# Nanobody design against a Thioalkalivibrio helix-hairpin-helix protein

A glutamate on a target helix, surrounded by binder side chains, was the most distinctive residue of this acid-rich site. The target was a helix-hairpin-helix DNA-binding motif class 1 domain-containing protein from Thioalkalivibrio, possibly a single domain of it, and the binder was a 123-residue nanobody. All structures and outcomes here were computed, and none was tested by experiment.

Target sequence: MALGLSLGSPVTAGEQVPVNVNSAPLEELVTLSNVGEVTARAILEHREEHGDFESVQALTEVSGIGERTVEMNLDRIELE

Starting nanobody: QVQLQESGGGLVQAGGSLRLSCTTSGRTDDVFLDSWFRQAPGEEREFVGAISWSDGSTDYADSVKGRFTISRDNAKNTFYLQMNSLKTEDTAVYYCAALARVPDSPRGAERYWGQGTQVTVSS

This is the structural model for those sequences.
């Protein structure tokens, strides 16, 4: 579904693919900064045991995710 | 909802020290992380360090560890960046930032930025 928008990007910090932490598979979760396979699996386990994250701050309940990791990824994280 | 204002920037010789201040106002009860970032001309904004409201723990970029220290004075709604052993590569605009709970936002949190303060380290 390409609409042919070819305008070059303005000066930006780089485009980042959003990651929905409530639905993304492991391969998408590991693309988050400071999130490796162990931490990404911990995210998946949290979803199975506790349900959806209600806020990005709730990610800090996951082992391996602190407030700094949330801050690093703030612009990429989606909940819906 | 949260306003931040940096102060303390300026010109300093390499090897010197400088302390930046960030005063916060507005809905400061919702803030859960205070941070410093910097941006040199032509470069991306980079993380410098952060201090947690929950337990006071700090984290720093590898390039500044051992030289920079973050502290907070809750009575003054102010947090600080103490920069020691400054190098010319520390020259940048320094921004303070706060990550705050915003229940009505899509992520439940938002980042707020100060206006930036210039730090120039001359050799």
């Amino acid at each position: 579904m390409a609409l042919g928008l070819s305008l070059g990007s303005p000066v930006t910090a780089g485009e980042q693919v959003p990651v929905n932490v409530n639905s993304a598979p492991l391969e998408e979760l590991v693309t988050l900064s400071n999130v490796g396979e162990v931490t990404a699996r911990a995210i998946l386990e949290h979803r199975e045991e506790h349900g959806d994250f209600e806020s990005v701050q709730a990610l800090t309940e996951v082992s391996g995710i602190g407030e700094r990791t949330v801050e690093m990824n703030l612009d990429r994280i989606e909940l819906e | 909802q949260v306003q931040l204002q940096e102060s303390g920037g300026g010109l300093v010789q390499a090897g010197g020290s400088l302390r930046l201040s960030c005063t916060t106002s507005g809905r400061t009860d919702d803030v859960f992380l205070d941070s410093w970032f910097r941006q040199a001309p032509g470069e991306e904004r980079e993380f410098v360090g952060a201090i947690s409201w929950s337990d006071g723990s700090t984290d720093y970029a590898d390039s500044v560890k051992g030289r920079f220290t973050i502290s907070r004075d809750n009575a003054k709604n102010t947090f600080y960046l103490q920069m020691n052993s400054l190098k010319t590569e520390d020259t940048a605009v320094y921004y303070c930032a706060a990550l705050a709970r915003v229940p009505d936002s899509p992520r439940g949190a938002e980042r707020y930025w100060g206006q930036g303060t210039q730090v120039t380290v001359s050799s």

Numbering runs sequentially along each chain and follows no antibody scheme. In the starting model, target Glu71 met binder Leu33, Ser35, Phe37, Leu99 and Arg111. The first two binding loops, CDR1 and CDR2, reached target Glu67, while CDR3 covered target Val56 and Leu74. Each edit was made on the working design, meaning the best design up to that point.

## 1. Arg107 to Val

Upon changing Arg107 to Val in the binder's CDR3, the complex was predicted to form about as readily, and the edit was not kept. Arginine had rested against target Val56 and Leu74 and hydrogen-bonded to the backbone of Leu74, Asp75 and Ile77. Valine gave up those bonds, preserved a main-chain bond with Val56, and lay against Val56, Ile77 and Leu79. The new nonpolar contact may have offset the loss.

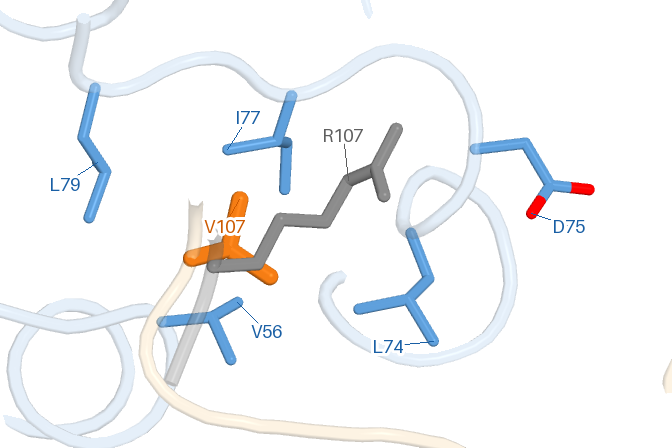
Arg107 to Val, with the old side chain gray, the new one orange, and target Val56, Leu74, Asp75, Ile77 and Leu79 blue. Each close-up shows one of several predicted models, with close polar atoms joined by dashes; only those that persist from model to model count as bonds in the text.

## 2. Phe32 to His

In the predictions, Phe32 to His in CDR1 appeared to compromise binding severely. The binder's phenyl ring had lain against target Gln57 and Glu67, and the variant could not be placed reliably. A smaller, more polar ring may have covered the carbon portions of those side chains less well.

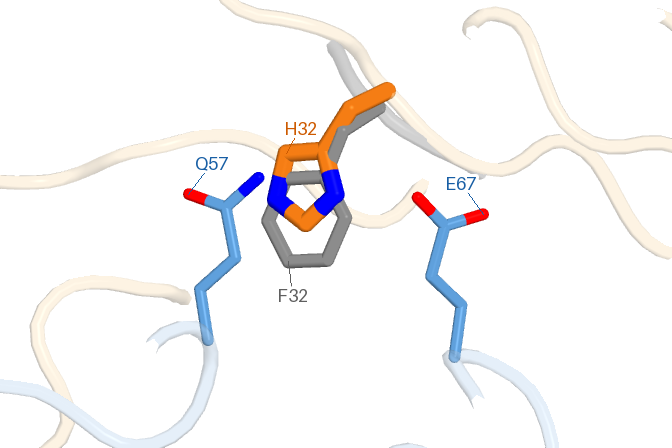
Phe32 to His, laid onto the earlier design's pose, with target Gln57 and Glu67.

## 3. Leu99 to Met

The binder was altered from Leu99 to Met in CDR3, and its modelled grip stayed much as it was. Methionine retained leucine's contacts with target Glu71 and Leu74 and also reached Val70. The pose shifted: binder Ser35 settled against target Glu71, and binder Ala50 and Ser52 against target Glu67, though Ser52 lost its hydrogen bond there. One nonpolar chain apparently stood in for another, and leucine was retained.

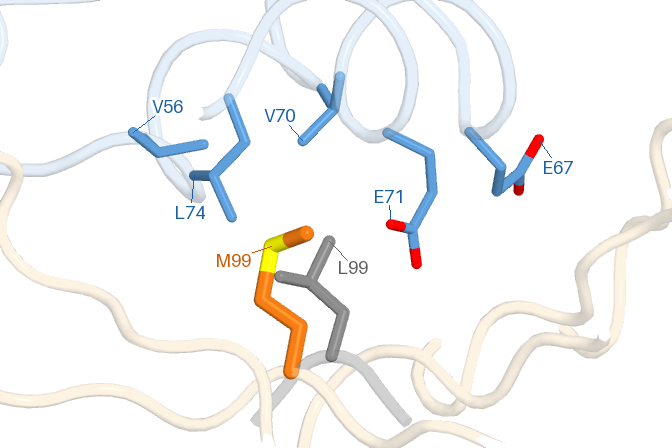
Leu99 to Met, with target Val56, Glu67, Val70, Glu71 and Leu74.

## 4. Arg107 to Tyr

After the edit of Arg107 to Tyr, the binder showed a large loss in predicted affinity relative to the working design. Arginine had tied CDR3 to target Val56 and to the backbone around Leu74, whereas tyrosine yielded no dependable arrangement. Since valine had been tolerated, the rigid ring's bulk was a likelier cause than the missing charge.

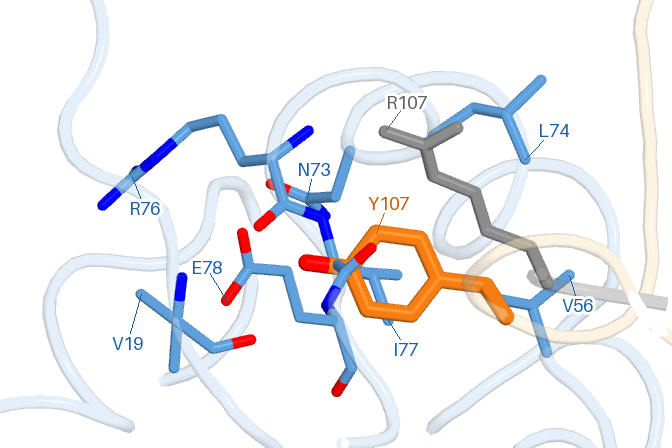
Arg107 to Tyr, laid onto the earlier design's pose, with target residues including Val56, Leu74 and Ile77.

## 5. Ser35 to Arg

The Ser35 to Arg variant's computed affinity sank far below that of the working design. This CDR1 serine had hydrogen-bonded to target Glu71. Arginine can pair with glutamate, but the variant had no well-defined position on the target. There was probably too little room for so long a chain among the binder residues already around Glu71.

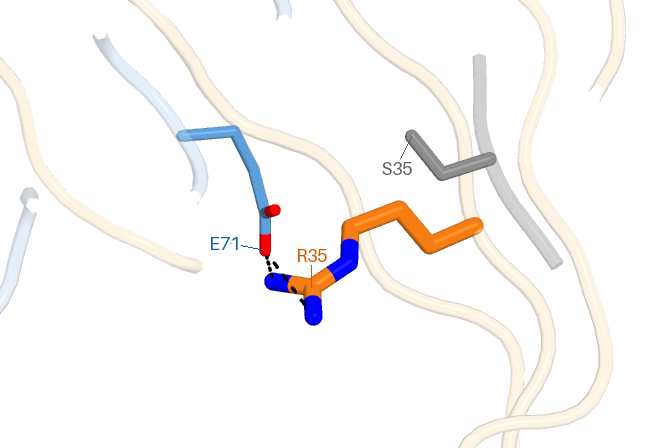
Ser35 to Arg, with target Glu71.

## 6. Gly108 to Asn

Upon changing Gly108 to Asn in CDR3, the complex was predicted to form less readily. Glycine had only grazed target Ser55, and the variant's placement was uncertain, so contacts did not explain the loss. The binder's loop may have needed glycine's backbone freedom next to Arg107.

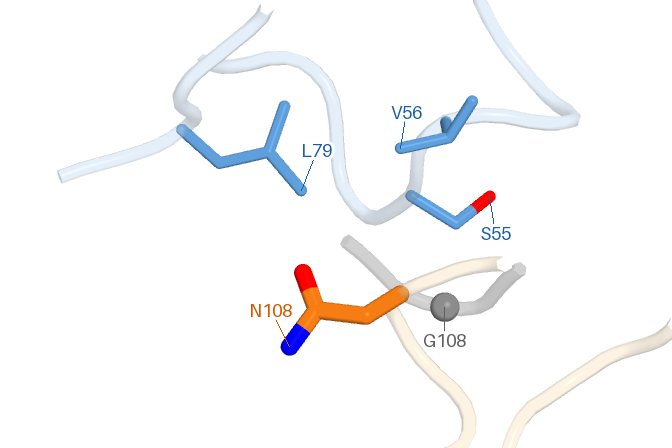
Gly108 to Asn, with target Ser55, Val56 and Leu79.

## 7. Asp59 to Asn

As modelled, Asp59 to Asn in CDR2 appeared to compromise binding. Aspartate had made only glancing contact with target Arg68, and no trustworthy complex emerged with asparagine. The edit may have removed an attraction to that positive residue while offering no extra surface in return.

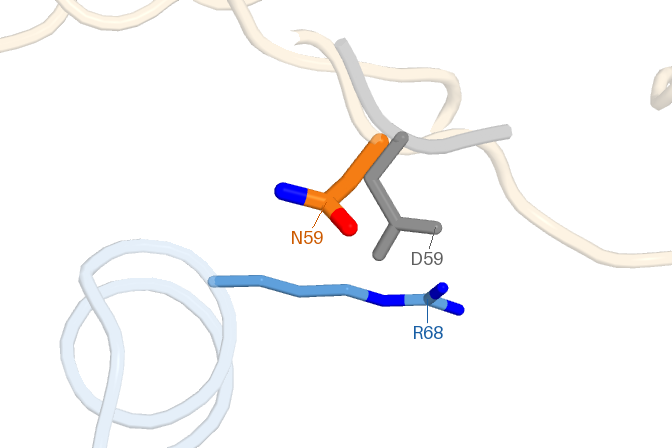
Asp59 to Asn, with target Arg68.

## 8. Leu33 to Gly

The binder was altered from Leu33 to Gly in CDR1, and its predicted grip loosened. Leucine had spanned target Glu67 and Glu71. Glycine merely brushed Glu67, and binder Ser52 lost its hydrogen bond to the same residue. Removing the side chain probably left this face of the helix poorly covered.

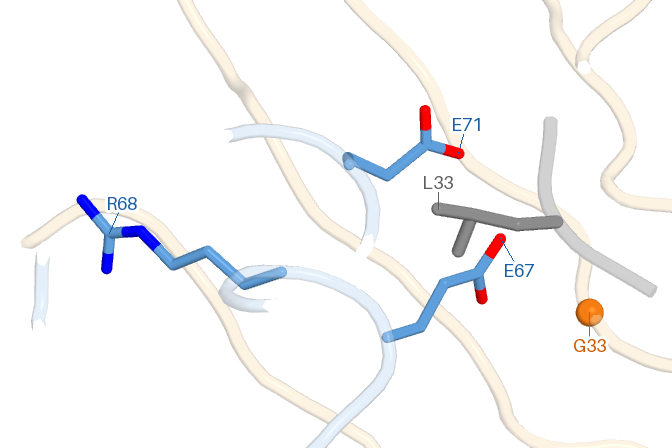
Leu33 to Gly, with target Glu67, Arg68 and Glu71.

## 9. Asp59 to Trp

After the edit of Asp59 to Trp, the binder's expected affinity roughly matched the working design's, and aspartate stayed. Where aspartate had scarcely reached target Arg68, the indole ring lay against both Glu67 and Arg68. However, binder Leu33 lost contact with target Glu67, and target Glu71 lost its hydrogen bond from binder Ser35 and its contact with binder Phe37. The gains and losses plausibly cancelled.

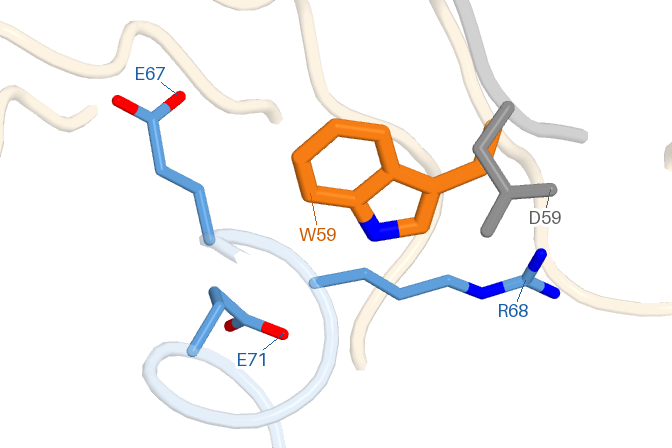
Asp59 to Trp, with target Glu67, Arg68 and Glu71.

## 10. Phe32 to Ser

The Phe32 to Ser variant's predicted affinity fell far below the working design's. No reliable binding geometry remained. A short hydroxyl side chain presumably could not replace the broad surface that this CDR1 ring had laid over target Gln57 and Glu67.

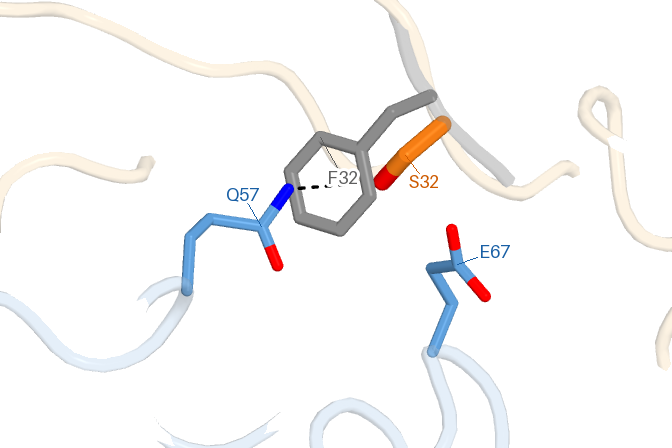
Phe32 to Ser, with target Gln57 and Glu67.

## 11. Arg107 to Trp

Upon changing binder Arg107 to Trp, the modelled complex formed far less readily. The variant was too uncertainly placed to show what became of arginine's bonds to the target backbone. As with tyrosine, the result suggested that a large aromatic ring fitted badly beside target Val56 and Leu74.

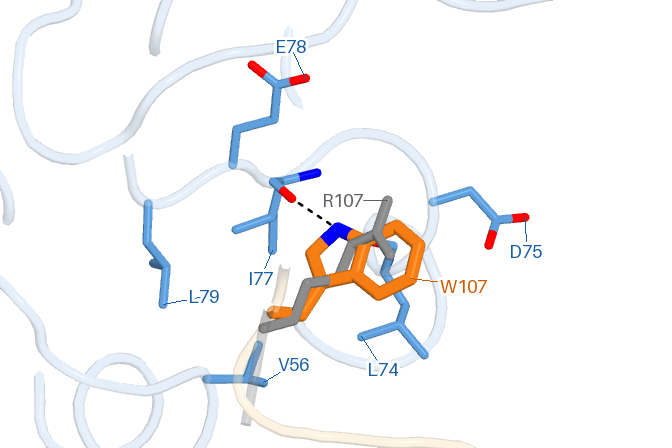
Arg107 to Trp, with target residues including Val56, Leu74, Asp75 and Ile77.

## 12. Phe32 to Ala

By the computation, Phe32 to Ala appeared to weaken binding greatly. With only a methyl group in place of the ring that had met target Gln57 and Glu67, the binder found no convincing position. Alanine is nonpolar, so added polarity alone could not account for the losses at this position. A large hydrophobic surface seemed to be required.

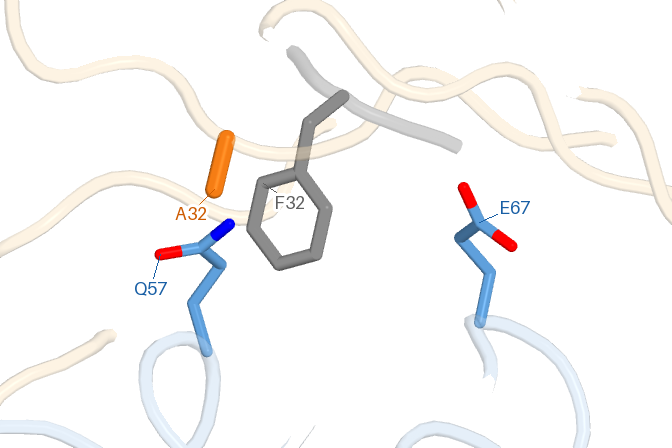
Phe32 to Ala, with target Gln57 and Glu67.

## 13. Arg107 to Gly

The binder was altered from Arg107 to Gly, and its computed grip loosened sharply. No clear bound arrangement was obtained. Glycine could in principle keep the main-chain bond to target Val56, but it had no side chain to set against Val56 or Leu74 and probably made CDR3 more mobile. The position seemed to need filling with something slimmer than an aromatic ring.

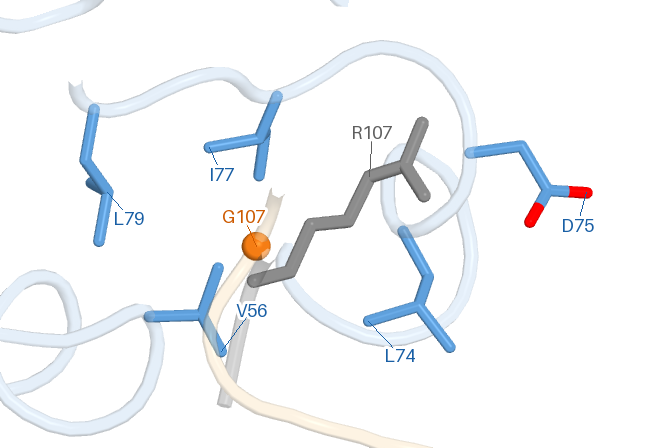
Arg107 to Gly, with target Val56, Leu74, Asp75, Ile77 and Leu79.

## 14. Arg111 to Gln

After the edit of Arg111 to Gln in CDR3, the binder showed a gain in predicted affinity and became the working design. Arginine had hydrogen-bonded to the backbone of target Glu71 and leaned on Leu74. Glutamine instead lay against Glu71 and bonded to its side chain. The shorter, neutral amide may have been better placed to donate to the carboxylate, even at the cost of a positive charge near an acidic surface.

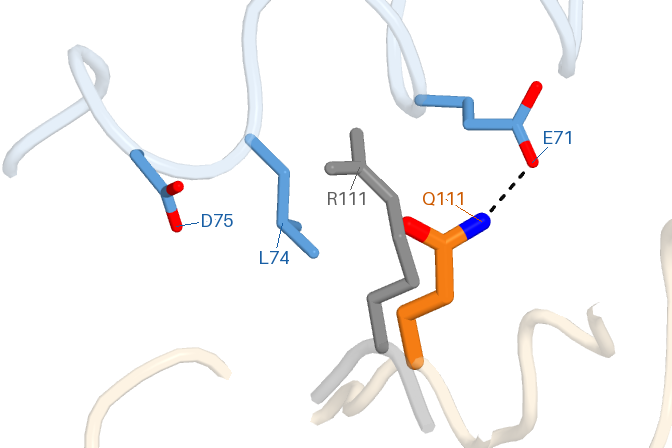
Arg111 to Gln, with target Glu71, Leu74 and Asp75.

## 15. Ser54 to Ile

The Ser54 to Ile variant's expected affinity dropped below that of the new working design. This CDR2 serine had hydrogen-bonded to target Glu67, whereas isoleucine, lacking a hydroxyl, met Gln57. The pose shifted, bringing binder Phe47 against target Glu71 and binder Ala50 and Ser52 against target Glu67. Meanwhile Glu67 lost its hydrogen bond from Ser52 and its contact with binder Phe32, and binder Leu99 left target Glu71. Poorer hydrogen bonding around Glu67 may have outweighed the new contacts.

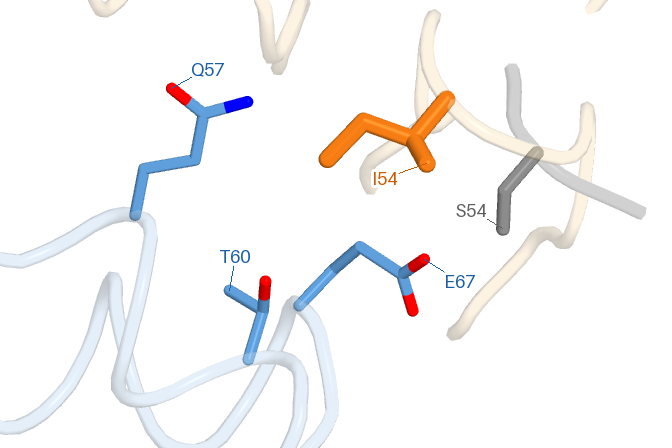
Ser54 to Ile, with target Gln57, Thr60 and Glu67.

## 16. Gln111 to His

Upon changing binder Gln111 to His, the complex was predicted to form far less readily, so glutamine stayed. Histidine still touched and hydrogen-bonded to target Glu71 and added contact with Leu74, while a shift in pose brought binder Phe47 against target Met72. These contacts did not explain the large loss, though they showed that a bond to Glu71 was not sufficient by itself.

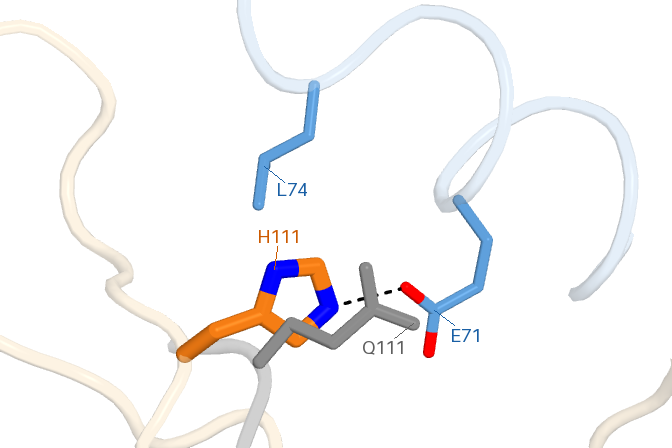
Gln111 to His, with target Glu71 and Leu74.

## 17. Leu33 to His

In the predictions, Leu33 to His in CDR1 appeared to boost binding, and the edit was carried forward. Histidine kept leucine's contacts with target Glu67 and Glu71, reached Gln57, and hydrogen-bonded to both Gln57 and Glu71. As the pose shifted, binder Phe32 exchanged target Glu67 for Ser55, and binder Phe47 and Ala50 met target Glu71 and Glu67, respectively. Binder Ser35 and Ser52 lost their hydrogen bonds to those glutamates. The imidazole ring probably suited this polar patch because it covered the surface while also offering hydrogen-bonding nitrogens.

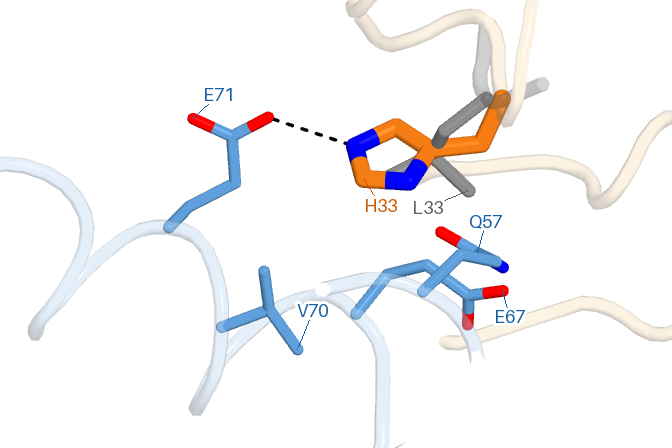
Leu33 to His, with the old binder laid onto the new pose beside target Gln57, Glu67, Val70 and Glu71.

## The resulting design

The best design combined Arg111 to Gln with Leu33 to His. It was predicted to bind far better than the starting nanobody, and its interface was modelled with confidence.

Final nanobody: QVQLQESGGGLVQAGGSLRLSCTTSGRTDDVFHDSWFRQAPGEEREFVGAISWSDGSTDYADSVKGRFTISRDNAKNTFYLQMNSLKTEDTAVYYCAALARVPDSPRGAEQYWGQGTQVTVSS

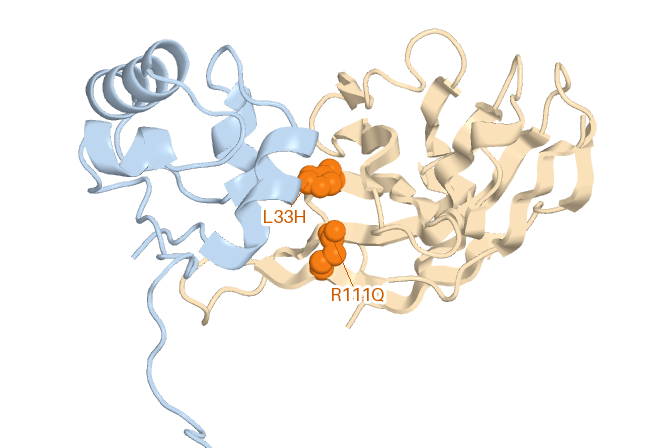
The whole final complex, with the target pale blue, the binder pale orange, and the edited His33 and Gln111 side chains as orange spheres.

## What this target wanted from a binder

The predictions favored well-placed hydrogen-bond donors around target Glu71: histidine at binder position 33, which also engaged target Gln57, and glutamine at 111. Positive charge was no sure guide on this acidic site, since arginine fared worse than glutamine at 111 and far worse than serine at 35.

They also favored phenylalanine at binder position 32, over target Gln57, and leucine or methionine at 99, against target Leu74. Position 107 accepted either arginine, bonding to the target backbone, or valine, making nonpolar contact. Position 59 accepted aspartate or tryptophan. In the final model, that aspartate bonded to the backbone of target Glu67 and Arg68, although it sat close to Glu67's like charge. The binder's framework residues Phe37 and Phe47 lay against target Glu71, and binder Pro106 made a main-chain bond with target Leu79, but these were never varied.

The binder edits that the predictions argued against were smaller or more polar residues at 32, glycine at 33, arginine at 35, isoleucine at 54, asparagine at 59 or 108, glycine or a bulky aromatic at 107, and histidine at 111.